# Side-chain substitutions in a nanobody against an Enterobacter fimbrial protein

Target, a fimbrial protein from Enterobacter or possibly one domain of it: MIIITPLFSFFASASSSHHLTGGDIHFYGSVVNAPCAIEAQSLHQSVMMDQVRAADFPSRGSWAAPKTFWIKLDNCSNTLFQFASVAFTGSIDANDPQVYKAGFGADSAKGMGIGIFDDKGNLIIPDSVPFSLYPVLDRKSVLYFTAKYRSVSENVVAGDASAAVNFSVIYQ

Starting nanobody: EVQLVESGGGLVQAGGSLRLSCAASGSISSILSMGWYRQAPGKQRVVVASINRGGVIKYSNSVKGRFTISRDNAKNTVYLQMNSLKPEDTAVYYCWLMDSDVKPYWGQGTQVTVSS

Predicted structure:
């Protein structure tokens, strides 16, 4: 008796957040002179990247699989600060300091990373002073970004391509 | 407690040069990036140049090719060499630092005035 199990391709997309099976309760708190609060769903979000083939990268440095994501700011007051920018940090790719390492463990993809772009299409350099300015709107503001895969070597090897990225909002 | 002290500002003729420096002192655990912002009168503070801990440098389009950022990691000091200065470069220049906790720090600012 031969049991044929259909293969459902659930590839883990690259993500700027982590998921937990089961739960923690985290009480986040600080008292700061900040114009906005960060919406709770933006603090620990998951971004599901589209599946890509290694063949989708015609050359080293190619970008693929754009995926829009956002950070929401709540309870904003724009009297003292009228703009926000976002710094992103994480494990940087060994071969390309402009992108984050993608993949964990033995079955991870090789030769690719994840880059983050602002809403004007400019690449946001990891661990760097952000150049992007987003207007702070009264009450709520939504900061849009795009994540993309990038080939960082001549040979891209299929596998898990997840990343974890931290962020900080800087008001000015 | 981190303190940033800028120096090197002043008055210069158009086409001239200035070198800004900014020394970070105090309890600095680790630096992710340092940079320079400027604020012209009545305008928002904008980033001019940055350098991260990996040595990756970025410039605003308005200064690319004229300004050079550099960093002395041993002294926790960042520099901005400003060449071919123009009247539109007139602003207060602020040193900026982001530490390993992603906490921002600002200097008091140094005035740069470029006369025609």
């Amino acid at each position: 008796m031969i049991i044929i199990t259909p293969l459902f391709s659930f590839f883990a997309s690259a993500s700027s957040s982590h998921h937990l099976t089961g739960g923690d309760i985290h009480f986040y708190g600080s008292v700061v002179n900040a114009p906005c609060a960060i919406e709770a769903q933006s603090l620990h979000q998951s971004v599901m990247m589209d599946q890509v083939r290694a063949a989708d990268f015609p050359s080293r440095g190619s970008w693929a699989a754009p995926k829009t994501f956002w950070i929401k700011l709540d309870n904003c007051s724009n009297t003292l600060f009228q703009f926000a920018s976002v710094a992103f940090t994480g494990s940087i790719d060994a071969n390309d300091p402009q992108v984050y390492k993608a993949g964990f463990g033995a079955d991870s993809a090789k030769g690719m990373g994840i880059g983050i772009f602002d809403d004007k299409g400019n690449l946001i350099i990891p661990d760097s002073v952000p150049f992007s300015l987003y207007p702070v709107l009264d009450r709520k503001s939504v900061l849009y970004f795009t994540a993309k895969y990038r080939s960082v070597s001549e040979n891209v090897v299929a596998g898990d391509a997840s990343a974890a990225v931290n962020f900080s909002v800087i008001y000015q | 407690e981190v303190q940033l002290v800028e120096s090197g500002g002043g008055l210069v003729q158009a086409g001239g040069s200035l070198r800004l420096s900014c020394a970070a002192s105090g309890s600095i655990s680790s630096i992710l990036s340092m940079g320079w912002y400027r604020q012209a009168p009545g305008k928002q503070r904008v980033v001019v140049a940055s350098i991260n801990r990996g040595g990756v440098i970025k410039y605003s389009n308005s200064v690319k090719g004229r300004f050079t950022i550099s960093r002395d990691n041993a002294k926790n000091t960042v520099y901005l060499q400003m060449n071919s200065l123009k009247p539109e470069d007139t602003a207060v220049y602020y040193c900026w630092l982001m530490d390993s906790d992603v906490k921002p720090y600002w200097g008091q600012g140094t005035q740069v005035t470029v006369s025609s």

The site combines a target loop running from Leu123 to Phe131, nearby Pro97, and strand residues including Ala87, Thr89, Ser168 and Ile170. It is largely nonpolar, with a polar stretch at Asp127 and Ser128. The binder's CDR1 and CDR2 lie along the loop, CDR3 reaches the strands, and framework residues also make contact. Numbering is sequential along each chain and follows no antibody scheme.

All structures and binding effects here are model predictions, not experimental findings. Each trial modifies the incumbent, the best design so far, and is compared with it.

## Trial 1: N52Y, K58A and W96S

Predicted binding is much weaker with these substitutions in CDR2 and CDR3. In the starting design, Asn52 and Lys58 hydrogen-bond to the target backbone at Pro126 and Leu123, while Trp96 covers target Val129 and Ile170. The variant cannot be placed reliably, plausibly because polar anchors and a large nonpolar surface disappear together.

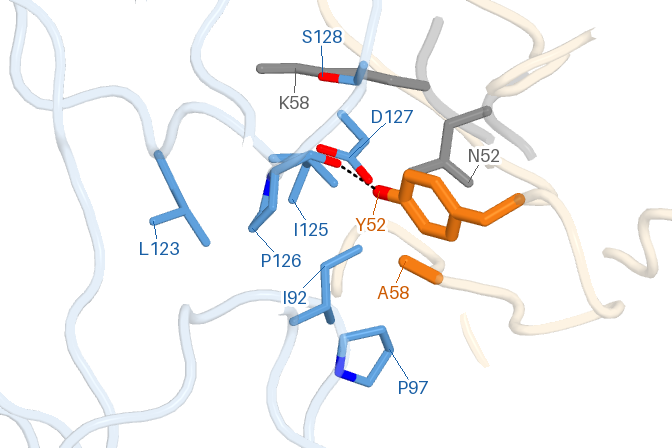
N52Y and K58A near target Leu123, Pro126 and Ser128, with old side chains gray, new ones orange and target residues blue. The close-ups each come from a single predicted structure, whose polar contacts are dashed; some don't hold up in repeat predictions, and the text doesn't count them.

## Trial 2: R53S and V102P

This pair gives a poorer predicted binder. Arg53 in CDR2 forms a salt bridge with target Asp127, and the backbone of Val102 in CDR3 hydrogen-bonds to target Ser168. Serine has no charge and proline no backbone NH, but the variant's binding mode is too uncertain to show which matters.

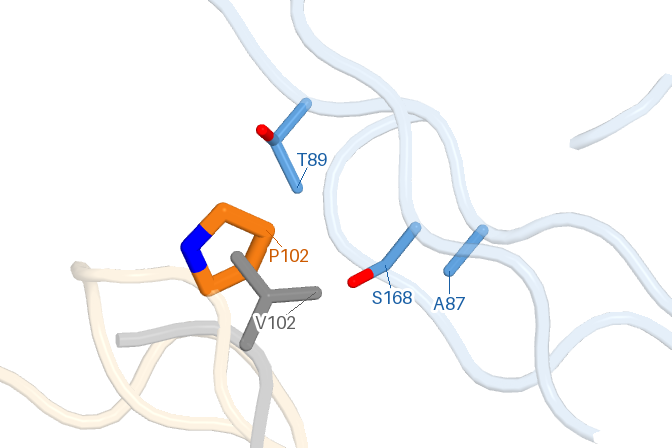
V102P beside target Ala87, Thr89 and Ser168.

## Trial 3: M98F and P104L

These CDR3 substitutions make a much better predicted binder, which becomes the incumbent. Met98 rests only on target Ala87, whereas Phe98 extends across Thr89, Asp127 and Ser128 as well. Pro104 has no lasting contact, but Leu104 reaches target Val129 and Ile170. Both appear to bury more surface where loop meets strands, so the credit cannot be divided. Binder Ser33 also moves its hydrogen bond from the backbone of target Val129 to that of Asp127.

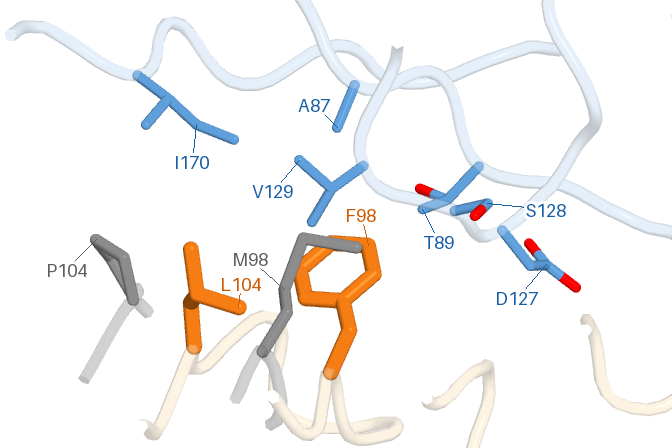
M98F and P104L among target Ala87, Thr89, Asp127, Ser128, Val129 and Ile170.

## Trial 4: V56T and L104S

Predicted binding is weaker with this pair. Val56 in CDR2 lies against target Pro97, Gln98 and Ile125, and threonine keeps only Ile125. Ser104 gives up leucine's hold on target Val129 and Ile170 and merely grazes Ser168. Hydroxyl groups seem a poor exchange for hydrocarbon on these patches.

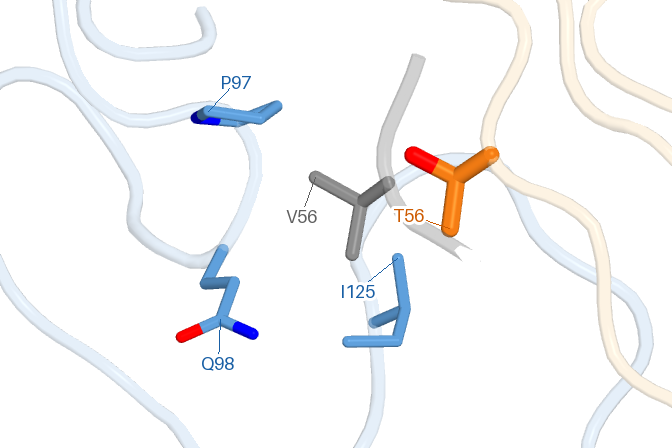
V56T beside target Pro97, Gln98 and Ile125.

## Trial 5: S33R and Y59K

The variant is a far poorer predicted binder and has no dependable docked position. Ser33 in CDR1 sits against target Ser128 while bonding to the Asp127 backbone, and arginine may be too long for that space. Tyr59 in CDR2 only brushes target Phe131, so its contacts explain little.

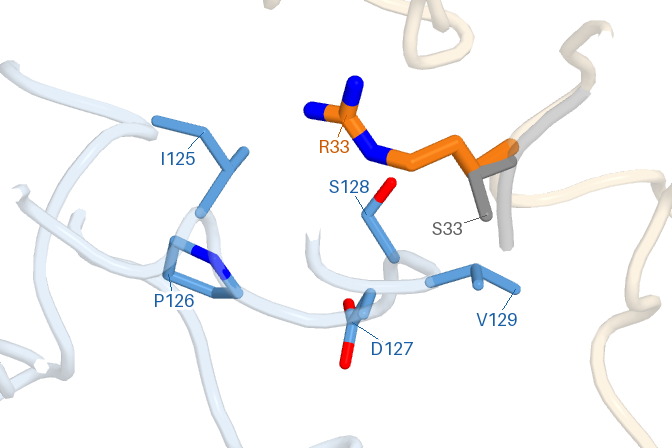
S33R, with the variant laid onto the earlier design's pose, near target Asp127, Ser128 and Val129.

## Trial 6: S33Y, S50D and Y59P

Predicted binding is far weaker here, and the model settles on no clear complex. Tyrosine may crowd the target loop at binder position 33. Aspartate puts a charge where Ser50 of CDR2 meets target Phe131, and proline at 59 could distort the binder's backbone. Any of these could contribute.

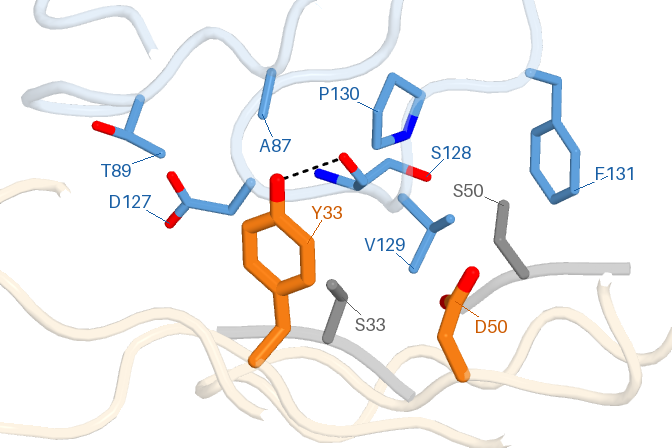
S33Y and S50D along the target loop from Asp127 to Phe131.

## Trial 7: F98Y and L104I

Although chemically conservative, these substitutions yield a much poorer predicted binder. Tyr98 gains a hydrogen bond to target Ser168 but loses Thr89. Ile104 keeps target Ile170 but loses Val129, perhaps because it branches closer to the backbone than leucine does. The new bond apparently does not repay the lost packing.

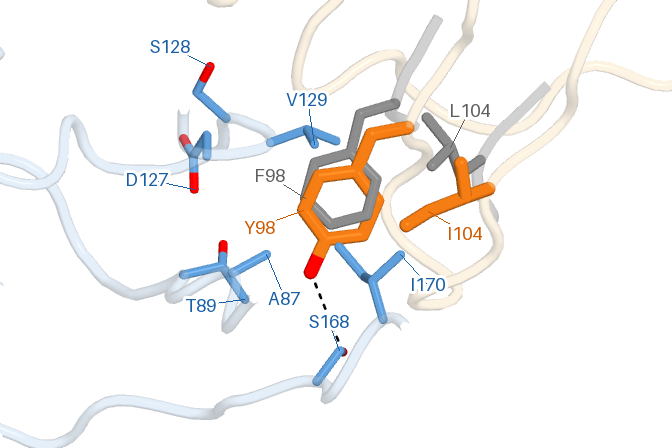
F98Y and L104I near target Thr89, Val129, Ser168 and Ile170.

## Trial 8: I28T, G54A and V102P

Predicted binding is stronger, and this variant becomes the incumbent. Gly54 in CDR2 only skims target Ile92 and Pro97, whereas alanine's methyl group settles on Pro97. Position 28 in CDR1 makes no sustained contact before or after, and position 102 stays at the fringe of target Ser168. Elsewhere, binder Ser50 gains a hydrogen bond to target Ser128 and Phe98 reaches Val129, while Asn52 loses contact with Pro97 and Ile125.

Ala54 is a plausible contributor, but it is not tested alone. V102P, also present in trial 2, is tolerated in this background, where valine has already lost its backbone bond to the target.

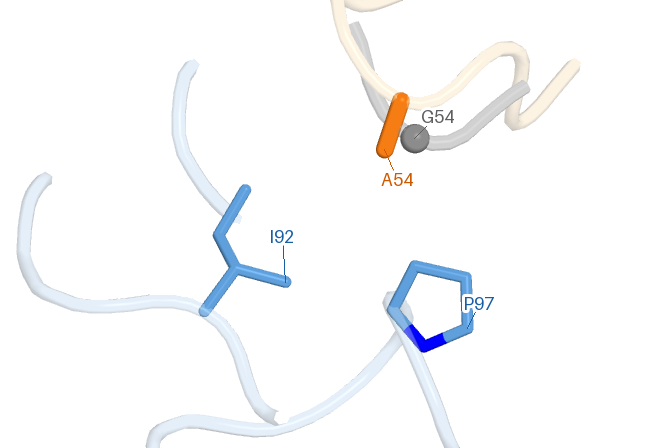
G54A beside target Ile92 and Pro97.

## Trial 9: S33G, F98P and P102D

This combination is a far poorer predicted binder, with no trustworthy placement on the target. Glycine removes the Ser33 hydroxyl, proline removes the ring spanning target Ala87 to Val129, and aspartate adds charge near target Ser168. Much of the central interface is probably lost.

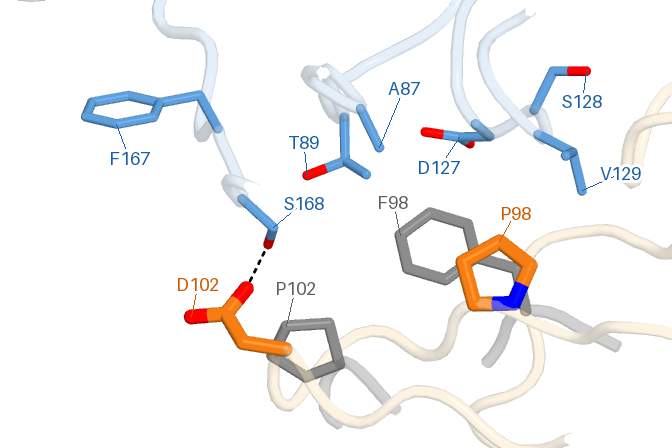
F98P and P102D near target Ala87, Thr89, Val129 and Ser168.

## Trial 10: S33Q, N52D and W96N

Predicted binding becomes much weaker. Gln33 hydrogen-bonds to the target backbone at Val129 instead of Asp127. Asp52 loses the bond to target Pro126, as expected if that backbone carbonyl needs asparagine's donor group. Asn96 leaves target Val129, which tryptophan covers in the incumbent. The backbone bond from binder Arg45 to target Gln172 also disappears, suggesting a wider shift.

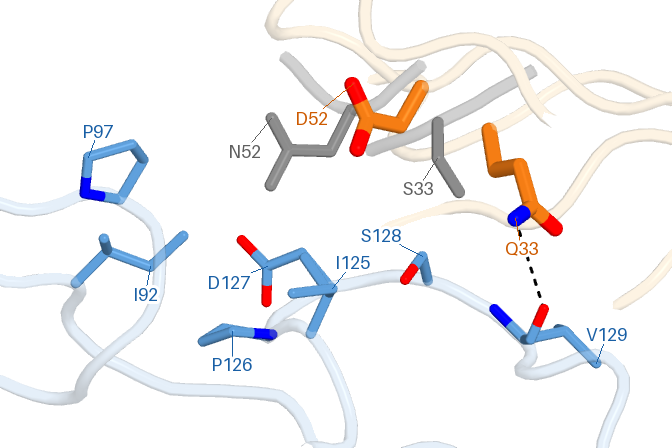
S33Q and N52D along target Pro126, Asp127, Ser128 and Val129.

## Trial 11: S29F, I31T and D101S

Predicted binding is essentially unchanged, and the incumbent stays. These CDR1 and CDR3 positions have no persistent target contact in either design, which probably explains their tolerance. Binder Gln44 gains a hydrogen bond to target Gln172 and Phe98 slips off Val129, with little net effect.

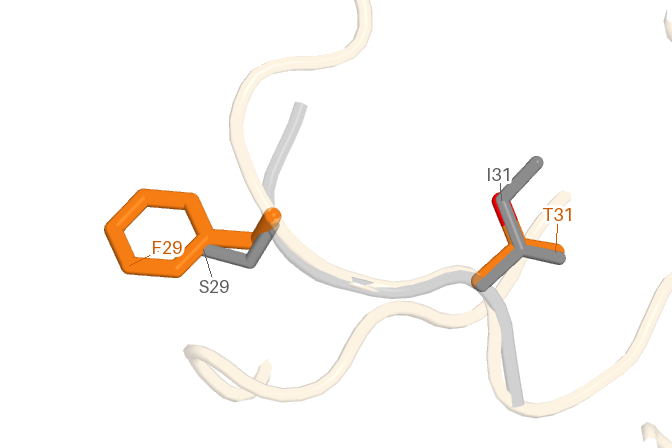
S29F and I31T, with no target residue close enough to be drawn.

## Trial 12: Y59G and F98W

The pair makes a much poorer predicted binder. Despite its larger ring, Trp98 loses target Thr89 and Val129, and binder Ser33 and Ser50 lose packing against the loop. Tryptophan may fit this surface badly. Position 59 remains marginal to target Phe131, though glycine could loosen CDR2.

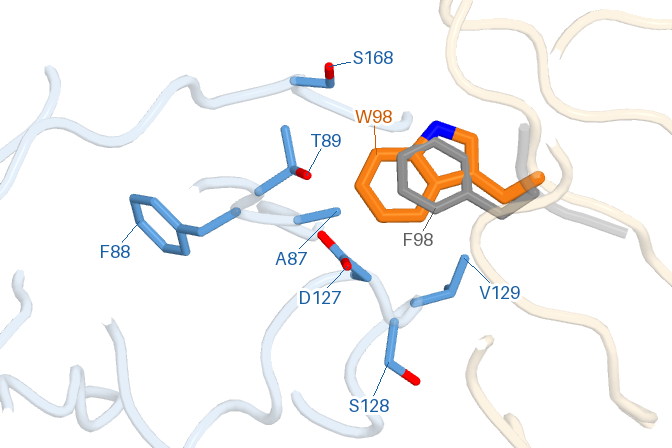
F98W among target Ala87, Thr89, Asp127, Ser128 and Val129.

## Trial 13: S33T, V56I and L104I

These modest changes leave predicted binding far weaker. Thr33 keeps the bond to target Asp127 but no longer rests on Ser128. Ile56 meets target Pro97 and Ile125 just as valine does. Ile104 loses target Val129, as in trial 7, supporting the inference that shape matters there as well as hydrophobicity.

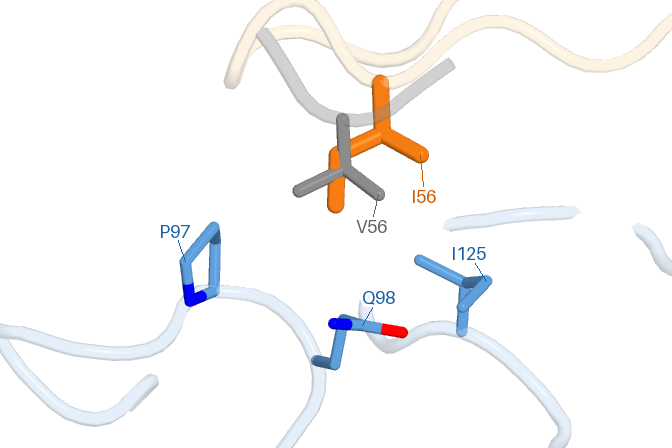
V56I beside target Pro97, Gln98 and Ile125.

## Trial 14: R53Y, Y59F and F98Y

The result is a poorer predicted binder. Tyr53 replaces the salt bridge to target Asp127 with a neutral hydrogen bond and packing, while Phe59 stays peripheral. Tyr98 keeps phenylalanine's contacts this time, so tyrosine does not always lose target Thr89. The missing charge pair may be responsible, although binder Leu104 also leaves target Val129 and Ser50 loses its bond to Ser128.

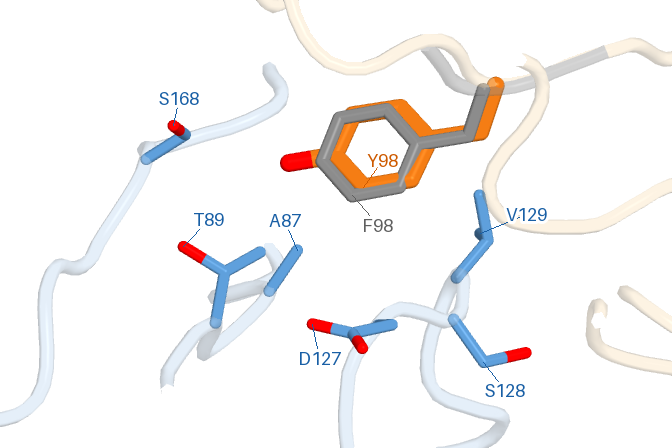
F98Y among target Ala87, Thr89, Asp127, Ser128 and Val129.

## Trial 15: L32I, A54S and Y59S

Predicted binding is much weaker with this set. Ile32 in CDR1 adds target Thr89 to leucine's contact with Asp127, but neighboring Ser33 loses its hydrogen bond and packing. Ser54 leaves target Pro97 and only grazes Ile92, and position 59 still hardly meets Phe131. The losses at positions 33 and 54 seem to outweigh the added contact.

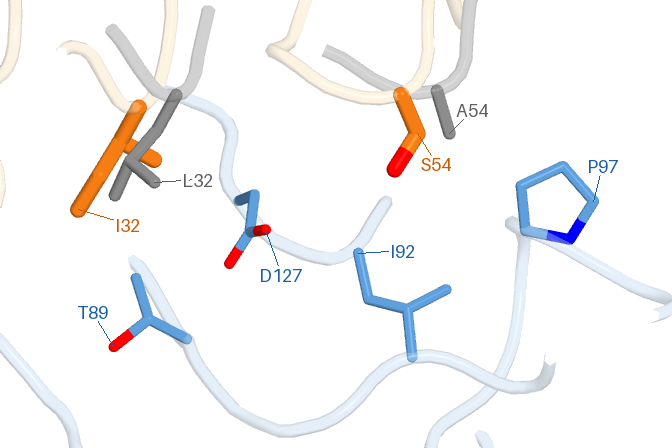
L32I and A54S near target Thr89, Ile92, Pro97 and Asp127.

## Trial 16: S50W, N52D and A54Q

These CDR2 substitutions give a far poorer predicted binder whose position on the target is unresolved. Tryptophan may overfill the space Ser50 occupies between target Ser128 and Phe131. Aspartate again removes the donor for target Pro126, and glutamine puts a long polar group where alanine meets Pro97.

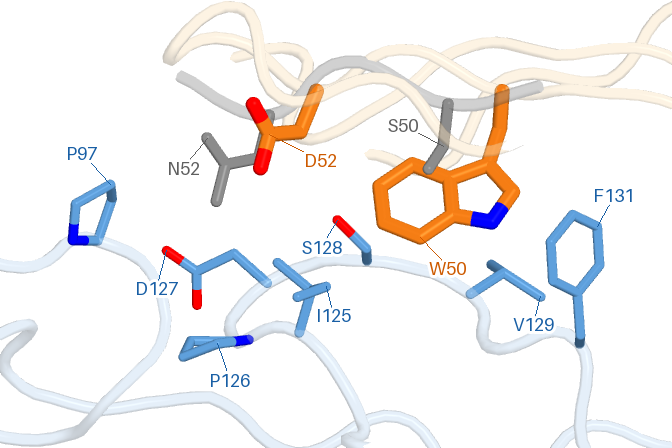
S50W and N52D near target Pro126, Ser128 and Phe131.

## The resulting design

The best design is the incumbent from trial 8, carrying I28T, G54A, M98F, V102P and P104L. It is a much better predicted binder than the starting nanobody, and its interface is modelled with confidence.

Final sequence: EVQLVESGGGLVQAGGSLRLSCAASGSTSSILSMGWYRQAPGKQRVVVASINRAGVIKYSNSVKGRFTISRDNAKNTVYLQMNSLKPEDTAVYYCWLFDSDPKLYWGQGTQVTVSS

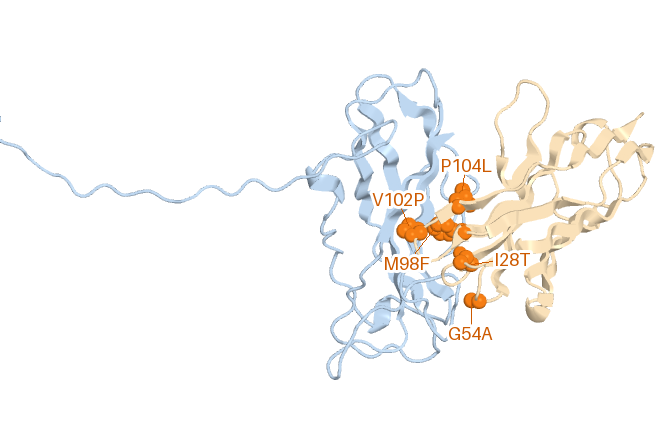
The whole final complex, with the target pale blue, the binder pale orange and side chains that differ from the start as orange spheres.

## What the predictions favor

Every trial combines substitutions, so preferences at single positions are inferences. The predictions favor a closely fitted nonpolar center: binder Phe98 across target Ala87, Thr89 and the loop, Leu104 on Val129 and Ile170, and Trp96 on Val129. Small nonpolar side chains, Ala54 and Val56, suit target Pro97.

Around this center, the target loop favors precise polar partners. Binder Ser33, Asn52 and Lys58 bond to its backbone, Ser50 bonds to Ser128, and positively charged Arg53 pairs with Asp127. Binder framework residues Tyr37, Gln44, Arg45 and Val47 complete the contact at target Val129, Phe83, Gln172 and Phe131, respectively, but their alternatives are untested.

The predictions argue against replacing Ser33, putting bulk or charge at binder position 50, acid at 52, or polar groups at 54 and 96, and removing the charge at 53. Even close relatives, such as tyrosine or tryptophan at 98 and isoleucine at 104, appear only in poorer predicted binders. Tyr59 also merits caution, since every variant replacing it fares worse despite its slight contact. Binder positions 28, 29, 31 and 101 appear to leave the most freedom.